# Substitutions in a minibinder against an ArsR family regulator

The target was a putative ArsR family transcriptional regulator from Catenulispora.

Target sequence: MDTQVEQYELTHPSEDAVELTAVLSALAEPVRLTIVHTVADYAAEGGIACLDVWEKSGLTATKSTMSHHYKVLREAGLVVMWWVGAKKHVRLRRELMDVRWPGLLDAVLADTKAPQSVHAHEKR

Starting binder: NLDSQLDIGQVLFTLIRFVRENRLEELLDYVRQIADQLKNPRKREAFYEALERFARLIAAGGSPAAFERAQDDFEIAFYDALEPVEEEEAQQ

Predicted starting complex, target first:
């Protein structure tokens, strides 16, 4: 009954409150763009743990910096985040983006500038 | 077991519970256990400041946006203080 037991639940803007300028501003940062690509590449239907995004992306940003970036993405309406136990999970808010701005997210994700040569070189 | 795994979700849930249930002694003990694991002493004061703001908001209430901002600020300060000192060399 007490909804405040889940008080650390993450909030997201209502669909009507999501603004294009906030979406574009959130995407105009290389770390956040990499996060979005990584979530698109690795999230199952149940999302992906944020710590796994950090690992899979190869990003060297600190966990505190990553927390900031997730906040920006969440507040812009680009991602949905929730707790699974003590771990935050994330997925793209794809349906909303595709309905409001058809083709926008597809264009962003079509930019395949992942550092494949660097990744293969470091991992091998 | 705090030493084996320090998950931000477990920390947040525990802090919220102790503050809302007015369990001050347990809260202070828990905060000290967290503080003993902080690896960056330069970030310790910022951690306490963020914790205090978060705890006050839990106790007094506030708008959802204010609560979420305080929670996010605490998470950032927690990770900053938990990371080893060498982390600053990697940030450049």
């Amino acid at each position: 009954m007490d909804t405040q037991v889940e008080q650390y639940e993450l909030t997201h803007p209502s669909e009507d409150a999501v603004e294009l300028t906030a979406v574009l501003s959130a995407l105009a940062e290389p770390v956040r763009l990499t996060i979005v690509h990584t979530v698109a590449d690795y999230a199952a239907e149940g999302g992906i743990a944020c710590l796994d995004v950090w690992e899979k992306s190869g990003l060297t940003a600190t966990k505190s910096t990553m927390s900031h970036h997730y906040k920006v993405l969440r507040e812009a309406g680009l991602v949905v985040m929730w707790w699974v136990g003590a771990k935050k999970h994330v997925r793209l808010r794809r349906e909303l983006m595709d309905v409001r701005w058809p083709g926008l997210l597809d264009a962003v994700l079509a930019d395949t500038k992942a550092p494949q040569s660097v990744h293969a070189h470091e991992k091998r | 077991n705090l030493d084996s795994q320090l998950d931000i979700g477990q920390v947040l849930f525990t802090l919220i519970r102790f503050v809302r249930e007015n369990r001050l002694e347990e809260l202070l003990d828990y905060v000290r256990q967290i503080a003993d694991q902080l690896k960056n002493p330069r970030k310790r004061e910022a951690f306490y400041e963020a914790l205090e703001r978060f705890a006050r908001l839990i106790a007094a209430g506030g708008s959802p946006a204010a609560f979420e901002r305080a929670q996010d600020d605490f998470e950032i300060a927690f990770y900053d203080a938990l990371e080893p000192v060498e982390e600053e060399e990697a940030q450049q």

All structures and binding effects here came from computation rather than measurement.

## The N-terminal loop and helices 1 and 4

For the D7S variant, predicted binding stayed about the same. Binder D7, in the N-terminal loop, had formed a salt bridge with target K87, whereas serine only grazed target A86. The bridge therefore seemed dispensable, and the starting design was kept.

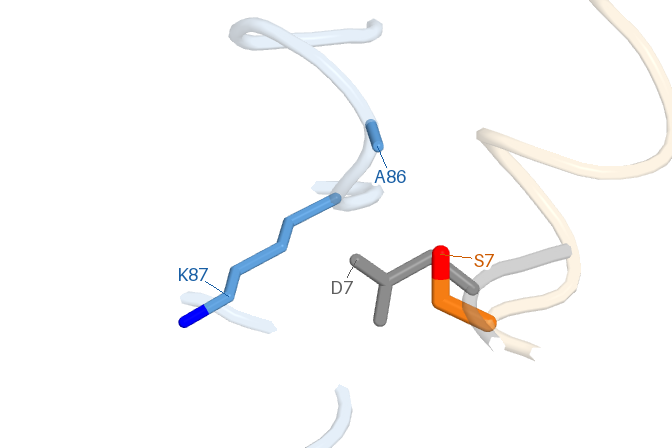
D7S beside target A86 and K87, with the old side chain gray, the new one orange and target residues blue. Each close-up shows one of several predicted models, with close polar atoms joined by dashes; the text counts only contacts that most of the models share.

When D7M and I16W were modeled together, the complex was greatly destabilized, with no reliable binding position. Since serine had been tolerated at position 7, the bulky tryptophan was a plausible culprit: it replaced a helix 1 isoleucine resting on target Y8. Neither substitution was tested alone, though.

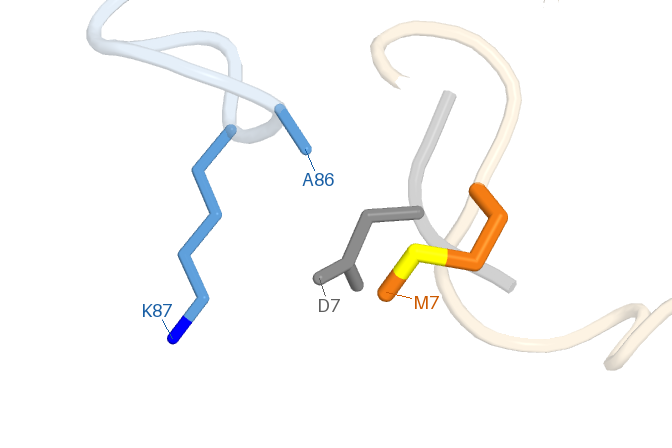
D7M near target A86 and K87.

Applied to the starting binder, D7I with I76Q was predicted to be highly detrimental. The pair removed the bridge to target K87 and put a polar amide where I76, on helix 4, had packed against target H68. No dependable complex emerged to show which mattered more.

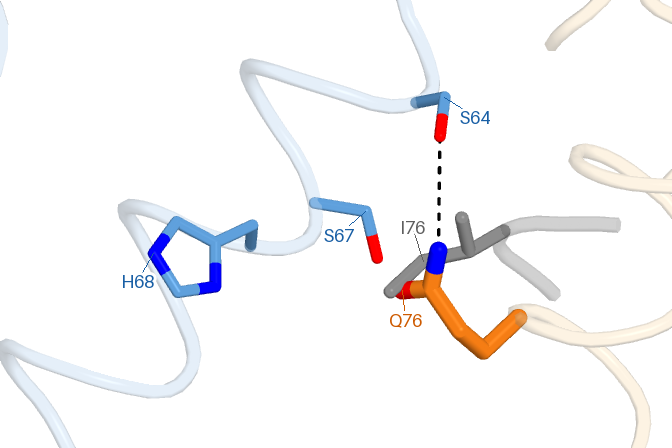
I76Q near target S64, S67 and H68.

For the R20E, D72R and E87L variant, predicted binding deteriorated sharply, and the binder's placement became uncertain. Binder R20 and E87 had made little or no contact, but D72 had lain against target K71 and paired with target R74. An arginine there would probably repel both.

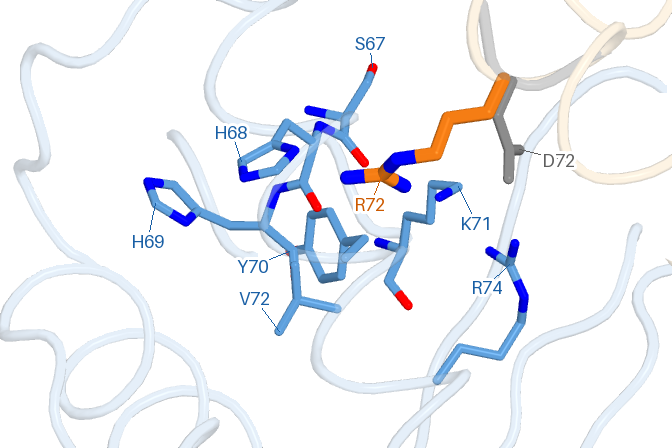
D72R laid onto the earlier design's pose, near target residues including K71 and R74.

When E68D was modeled, the complex was greatly stabilized, making this the best design so far. On helix 4, glutamate had hydrogen-bonded to target T11 and bridged to target R74. The shorter aspartate gave up that bridge, kept the bonds to T11 and its backbone, added one to target Y8 and packed against target L10.

The binder also shifted: its E83 gained a hydrogen bond to the backbone of target K63, while its D7 lost target K87. The shorter reach may have let helix 4 seat better.

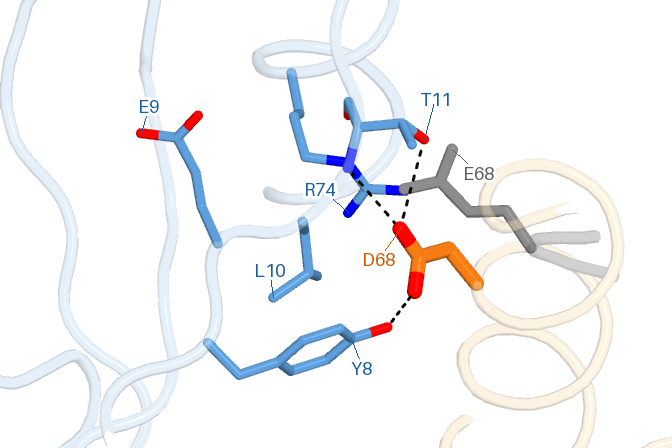
E68D among target Y8, L10, T11 and R74.

## The charged face of helix 4

Applied to the E68D binder, I16G, E75R and E83D were predicted to be very damaging, leaving no convincing complex. Binder I16 no longer touched the target steadily, but E75 had bonded to target S67 and K88, and loop residue E83 to target T62 and the backbone of K63 and S64. Charge reversal, a shortened acid and a helix-weakening glycine could each have contributed.

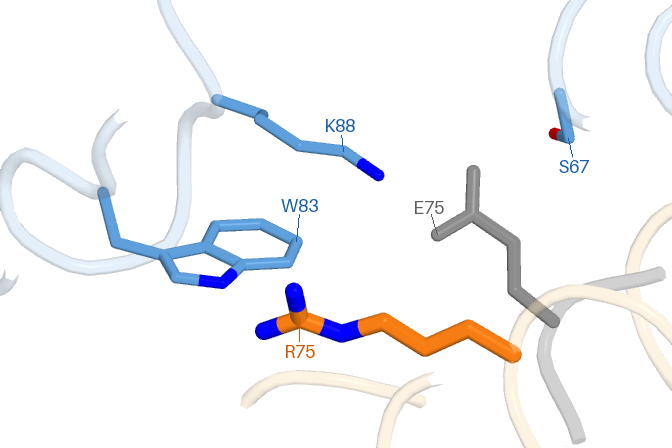
E75R laid onto the earlier design's pose, near target S67, W83 and K88.

For the D68E, R69E and I76A variant, predicted binding fell steeply, with no trustworthy placement. R69E removed a positive charge near target K71, which looked helpful in principle. However, D68E undid the earlier gain, and alanine offered less surface where binder I76 had packed against target S67 and H68.

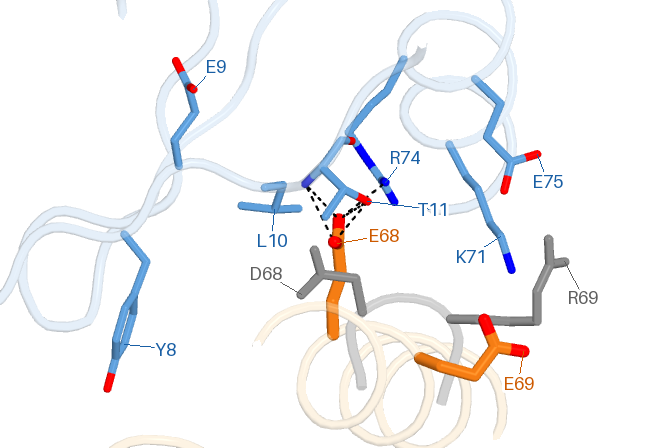
D68E and R69E near target Y8, T11, K71 and R74.

When F13L and E75R were modeled, the complex was severely destabilized and its geometry became uncertain. Binder F13 had no stable contact by then, so suspicion fell on E75R, which again put a positive charge in place of the acid paired with target K88.

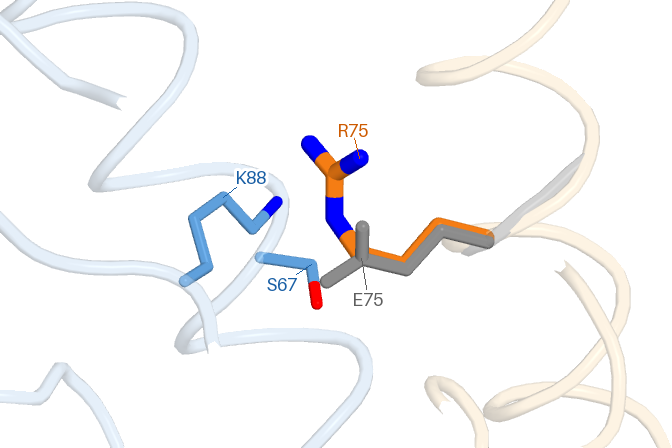
E75R overlaid on the earlier design's pose, with target S67 and K88.

## Around target W83 and A86

On its own, Q71R was predicted to be strongly detrimental to binding. The helix 4 glutamine had only brushed target Y8 and W83, while arginine packed against both. The extra contact did not explain the loss, though partly burying a charge may have been costly.

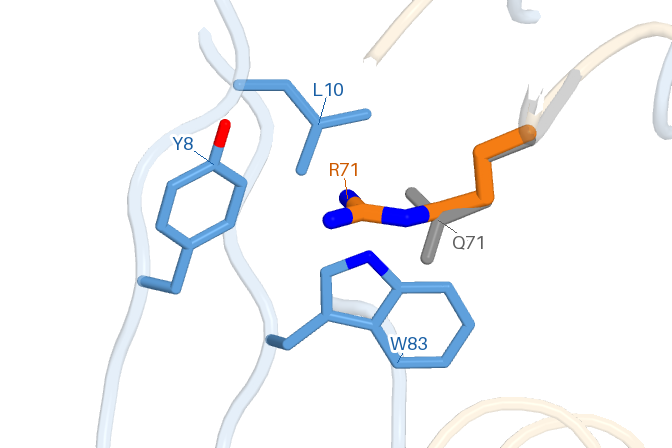
Q71R beside target Y8, L10 and W83.

For the G9F variant, binding was expected to be much weaker. Glycine on helix 1 had lightly touched target W83 and A86, and phenylalanine pressed against these and target G85. A side chain here may have obstructed the helix's close approach.

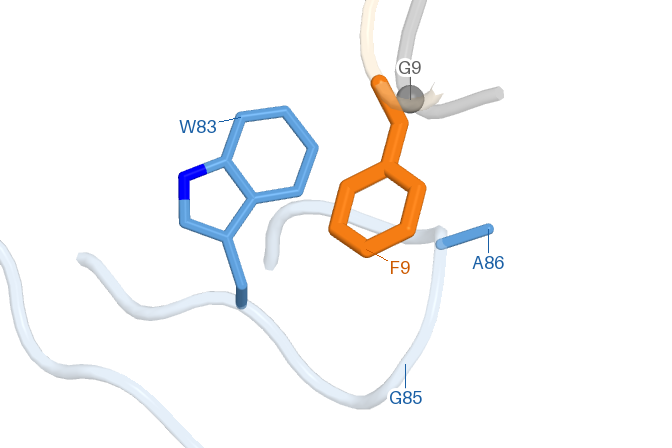
G9F beside target W83, G85 and A86.

When G9N, R17M and D73A were modeled, the complex was heavily destabilized and lacked a reliable arrangement. Binder R17 had no regular partner, but asparagine added bulk at position 9, and D73A deleted a helix 4 salt bridge to target K71. Either could have hurt.

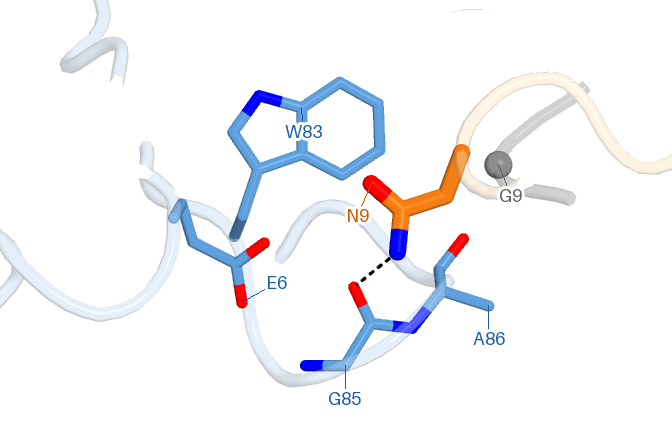
G9N near target E6, W83, G85 and A86.

## Along helix 4 and its flanks

Together, N1L, Y79M and E83F were predicted to be very harmful, and the binder found no clear position. Binder N1 had no steady contact, but Y79 had lain against target K63 and S64, and E83 had bonded to their backbone and to target T62. Methionine lacked the ring, and phenylalanine could not accept those hydrogen bonds. E68D remained the only substitution carried forward.

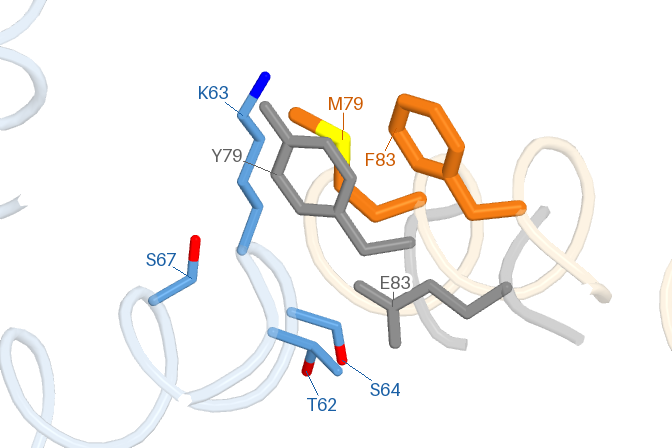
E83F and Y79M near target T62, K63, S64 and S67.

For the F13L, L57E and P64R variant, predicted binding improved, giving a new best design so far. Proline on helix 4 had scarcely reached target T11, whereas arginine packed against target Y8 and hydrogen-bonded to it and to the backbone of target E9. Binder L13 grazed target G85 and A86, binder Q10 gained packing on A86, and position 57 on helix 3 stayed out of contact. Arginine offered the most visible explanation, but its effect was not isolated.

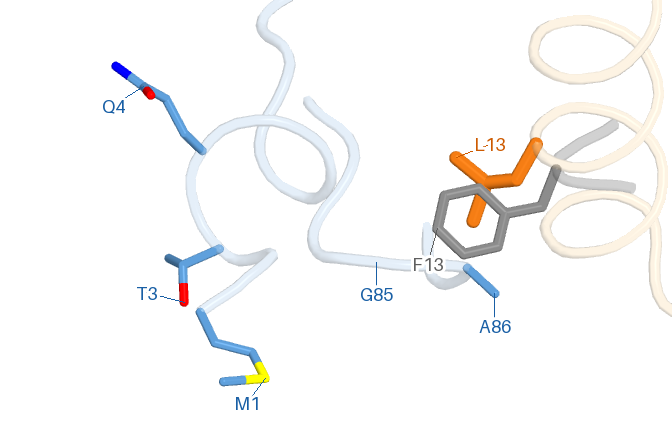
F13L near target M1, T3, Q4, G85 and A86.

When D72W and D80N were modeled on that design, the complex was greatly destabilized. Tryptophan packed widely, including against target L10, Y70 and M81, but gave up the salt bridge to target R74. Binder N80 kept the hydrogen bond to target S64, while binder I76 lost its backbone bond to that serine. Added bulk apparently could not make up for the lost acids.

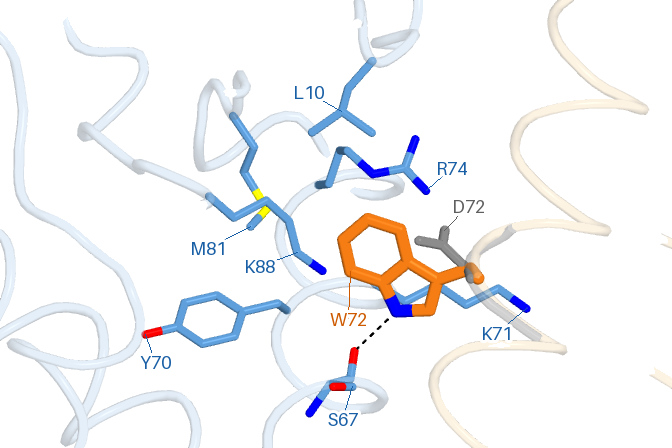
D72W among target L10, S67, Y70, K71, R74, M81 and K88.

Applied to the same binder, L12A with D80E was predicted to be beneficial, and both joined the best design so far. Alanine on helix 1 gave up leucine's packing on target W83. Binder E80 rested against target S64 instead of hydrogen-bonding to it; binder E83 gained a bond to that serine, and I76 lost its backbone bond there. These exchanges did not clearly account for the gain.

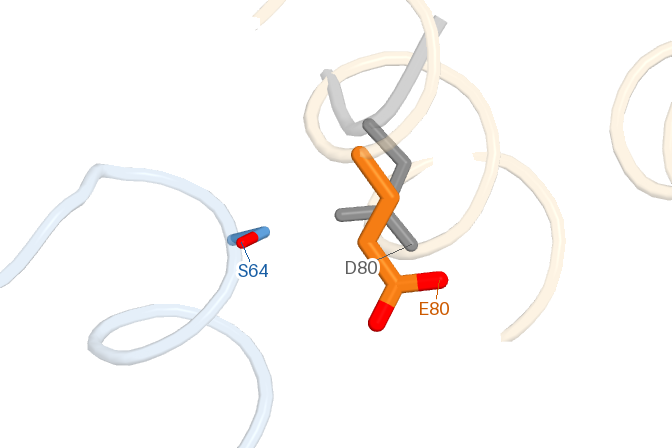
D80E beside target S64.

## Helices 1 and 4 beside target W83

For the G9S variant, predicted binding dropped sharply. Serine packed against target A86 and K87, while binder D68 lost its hydrogen bond and packing with target Y8. Phenylalanine had also been costly here, suggesting that even a small side chain disturbed how the binder sat.

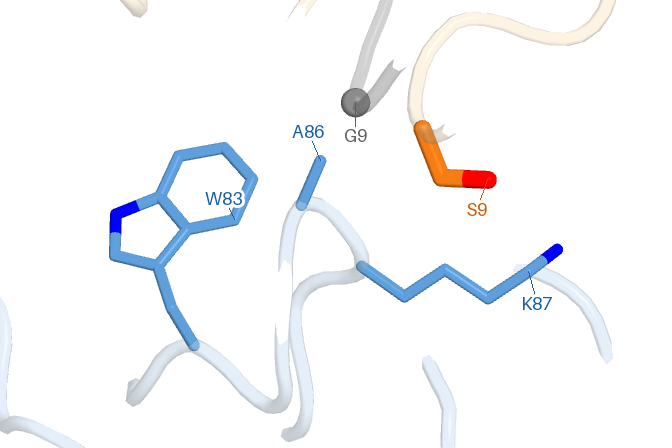
G9S near target W83, A86 and K87.

When I8L and Q91D were modeled, the complex was destabilized. Binder position 8 on helix 1 only skimmed target W83 either way, and position 91 in the tail never made lasting contact. The contacts left this loss unexplained.

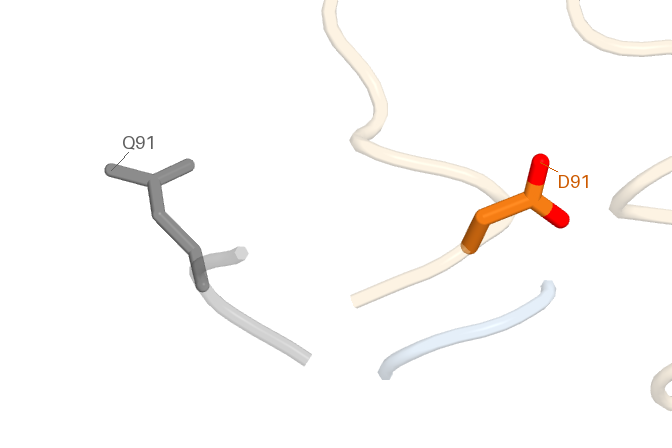
Q91D, with the old binder laid onto the new pose and no target residue close enough to draw.

In combination, E49R and Q71R were predicted to be detrimental. Binder position 49, on helix 3, stayed off the interface. Q71 by now packed against target W83, as did its arginine replacement, but binder E80 lost its packing on target S64.

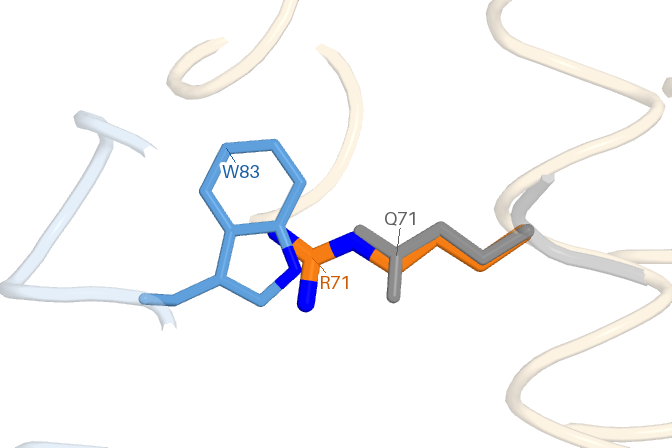
Q71R beside target W83.

For the I58T and Q71R variant, predicted binding also deteriorated. Position 58 on helix 3 made no consistent contact, and arginine again lay against target W83. Binder D72 and E80 lost their packing on target K71 and S64, respectively. Q71R, already harmful alone, was the likely common cause.

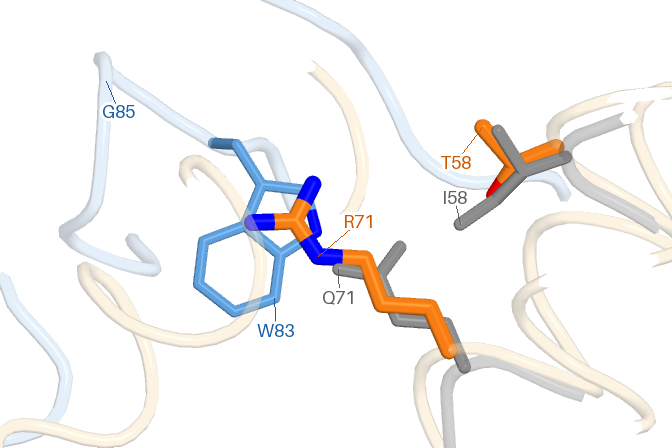
Q71R and I58T with target W83 and G85.

## The whole interface

The best design overall carried L12A, F13L, L57E, P64R, E68D and D80E. It was predicted to bind far better than the starting design, with a confidently modeled interface.

Final binder: NLDSQLDIGQVALTLIRFVRENRLEELLDYVRQIADQLKNPRKREAFYEALERFAREIAAGGSRAAFDRAQDDFEIAFYEALEPVEEEEAQQ

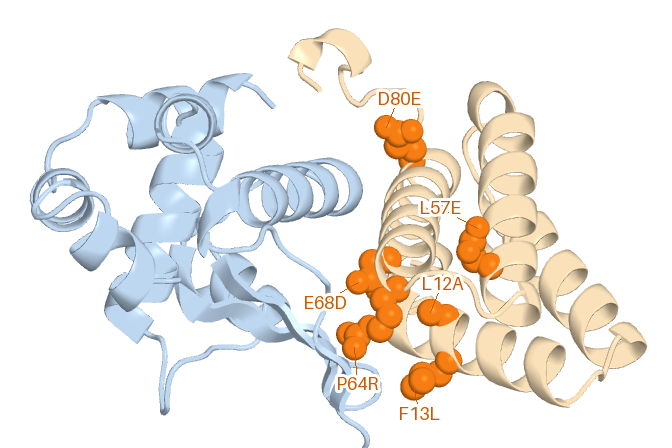
The final complex, with the target pale blue, the binder pale orange and side chains that differ from the start as orange spheres.

The predictions favored a largely acidic helix 4. The clearest preference was aspartate over glutamate at binder position 68, bonding to target Y8 and T11. Binder D72, D73 and E75 paired with target R74, K71 and K88, respectively, and E83 in the following loop bonded to target K63 and S64. Those acids were only replaced in combinations, all of which fared much worse.

Around the charges, the favored design had aromatic binder residues at F67, against target Y8, and Y79, against target K63 and S64, with hydrophobic I76 against target S67 and H68. Binder R64 reached target Y8 and E9, E80 met target S64, and Q10 and L13 rested on target A86, although their separate contributions were not established.

The predictions argued against any of the side chains tried in place of binder G9, arginine in place of Q71, and removing or reversing the acids paired with target K71, R74 and K88. Near target W83, they favored leaving room over adding contact.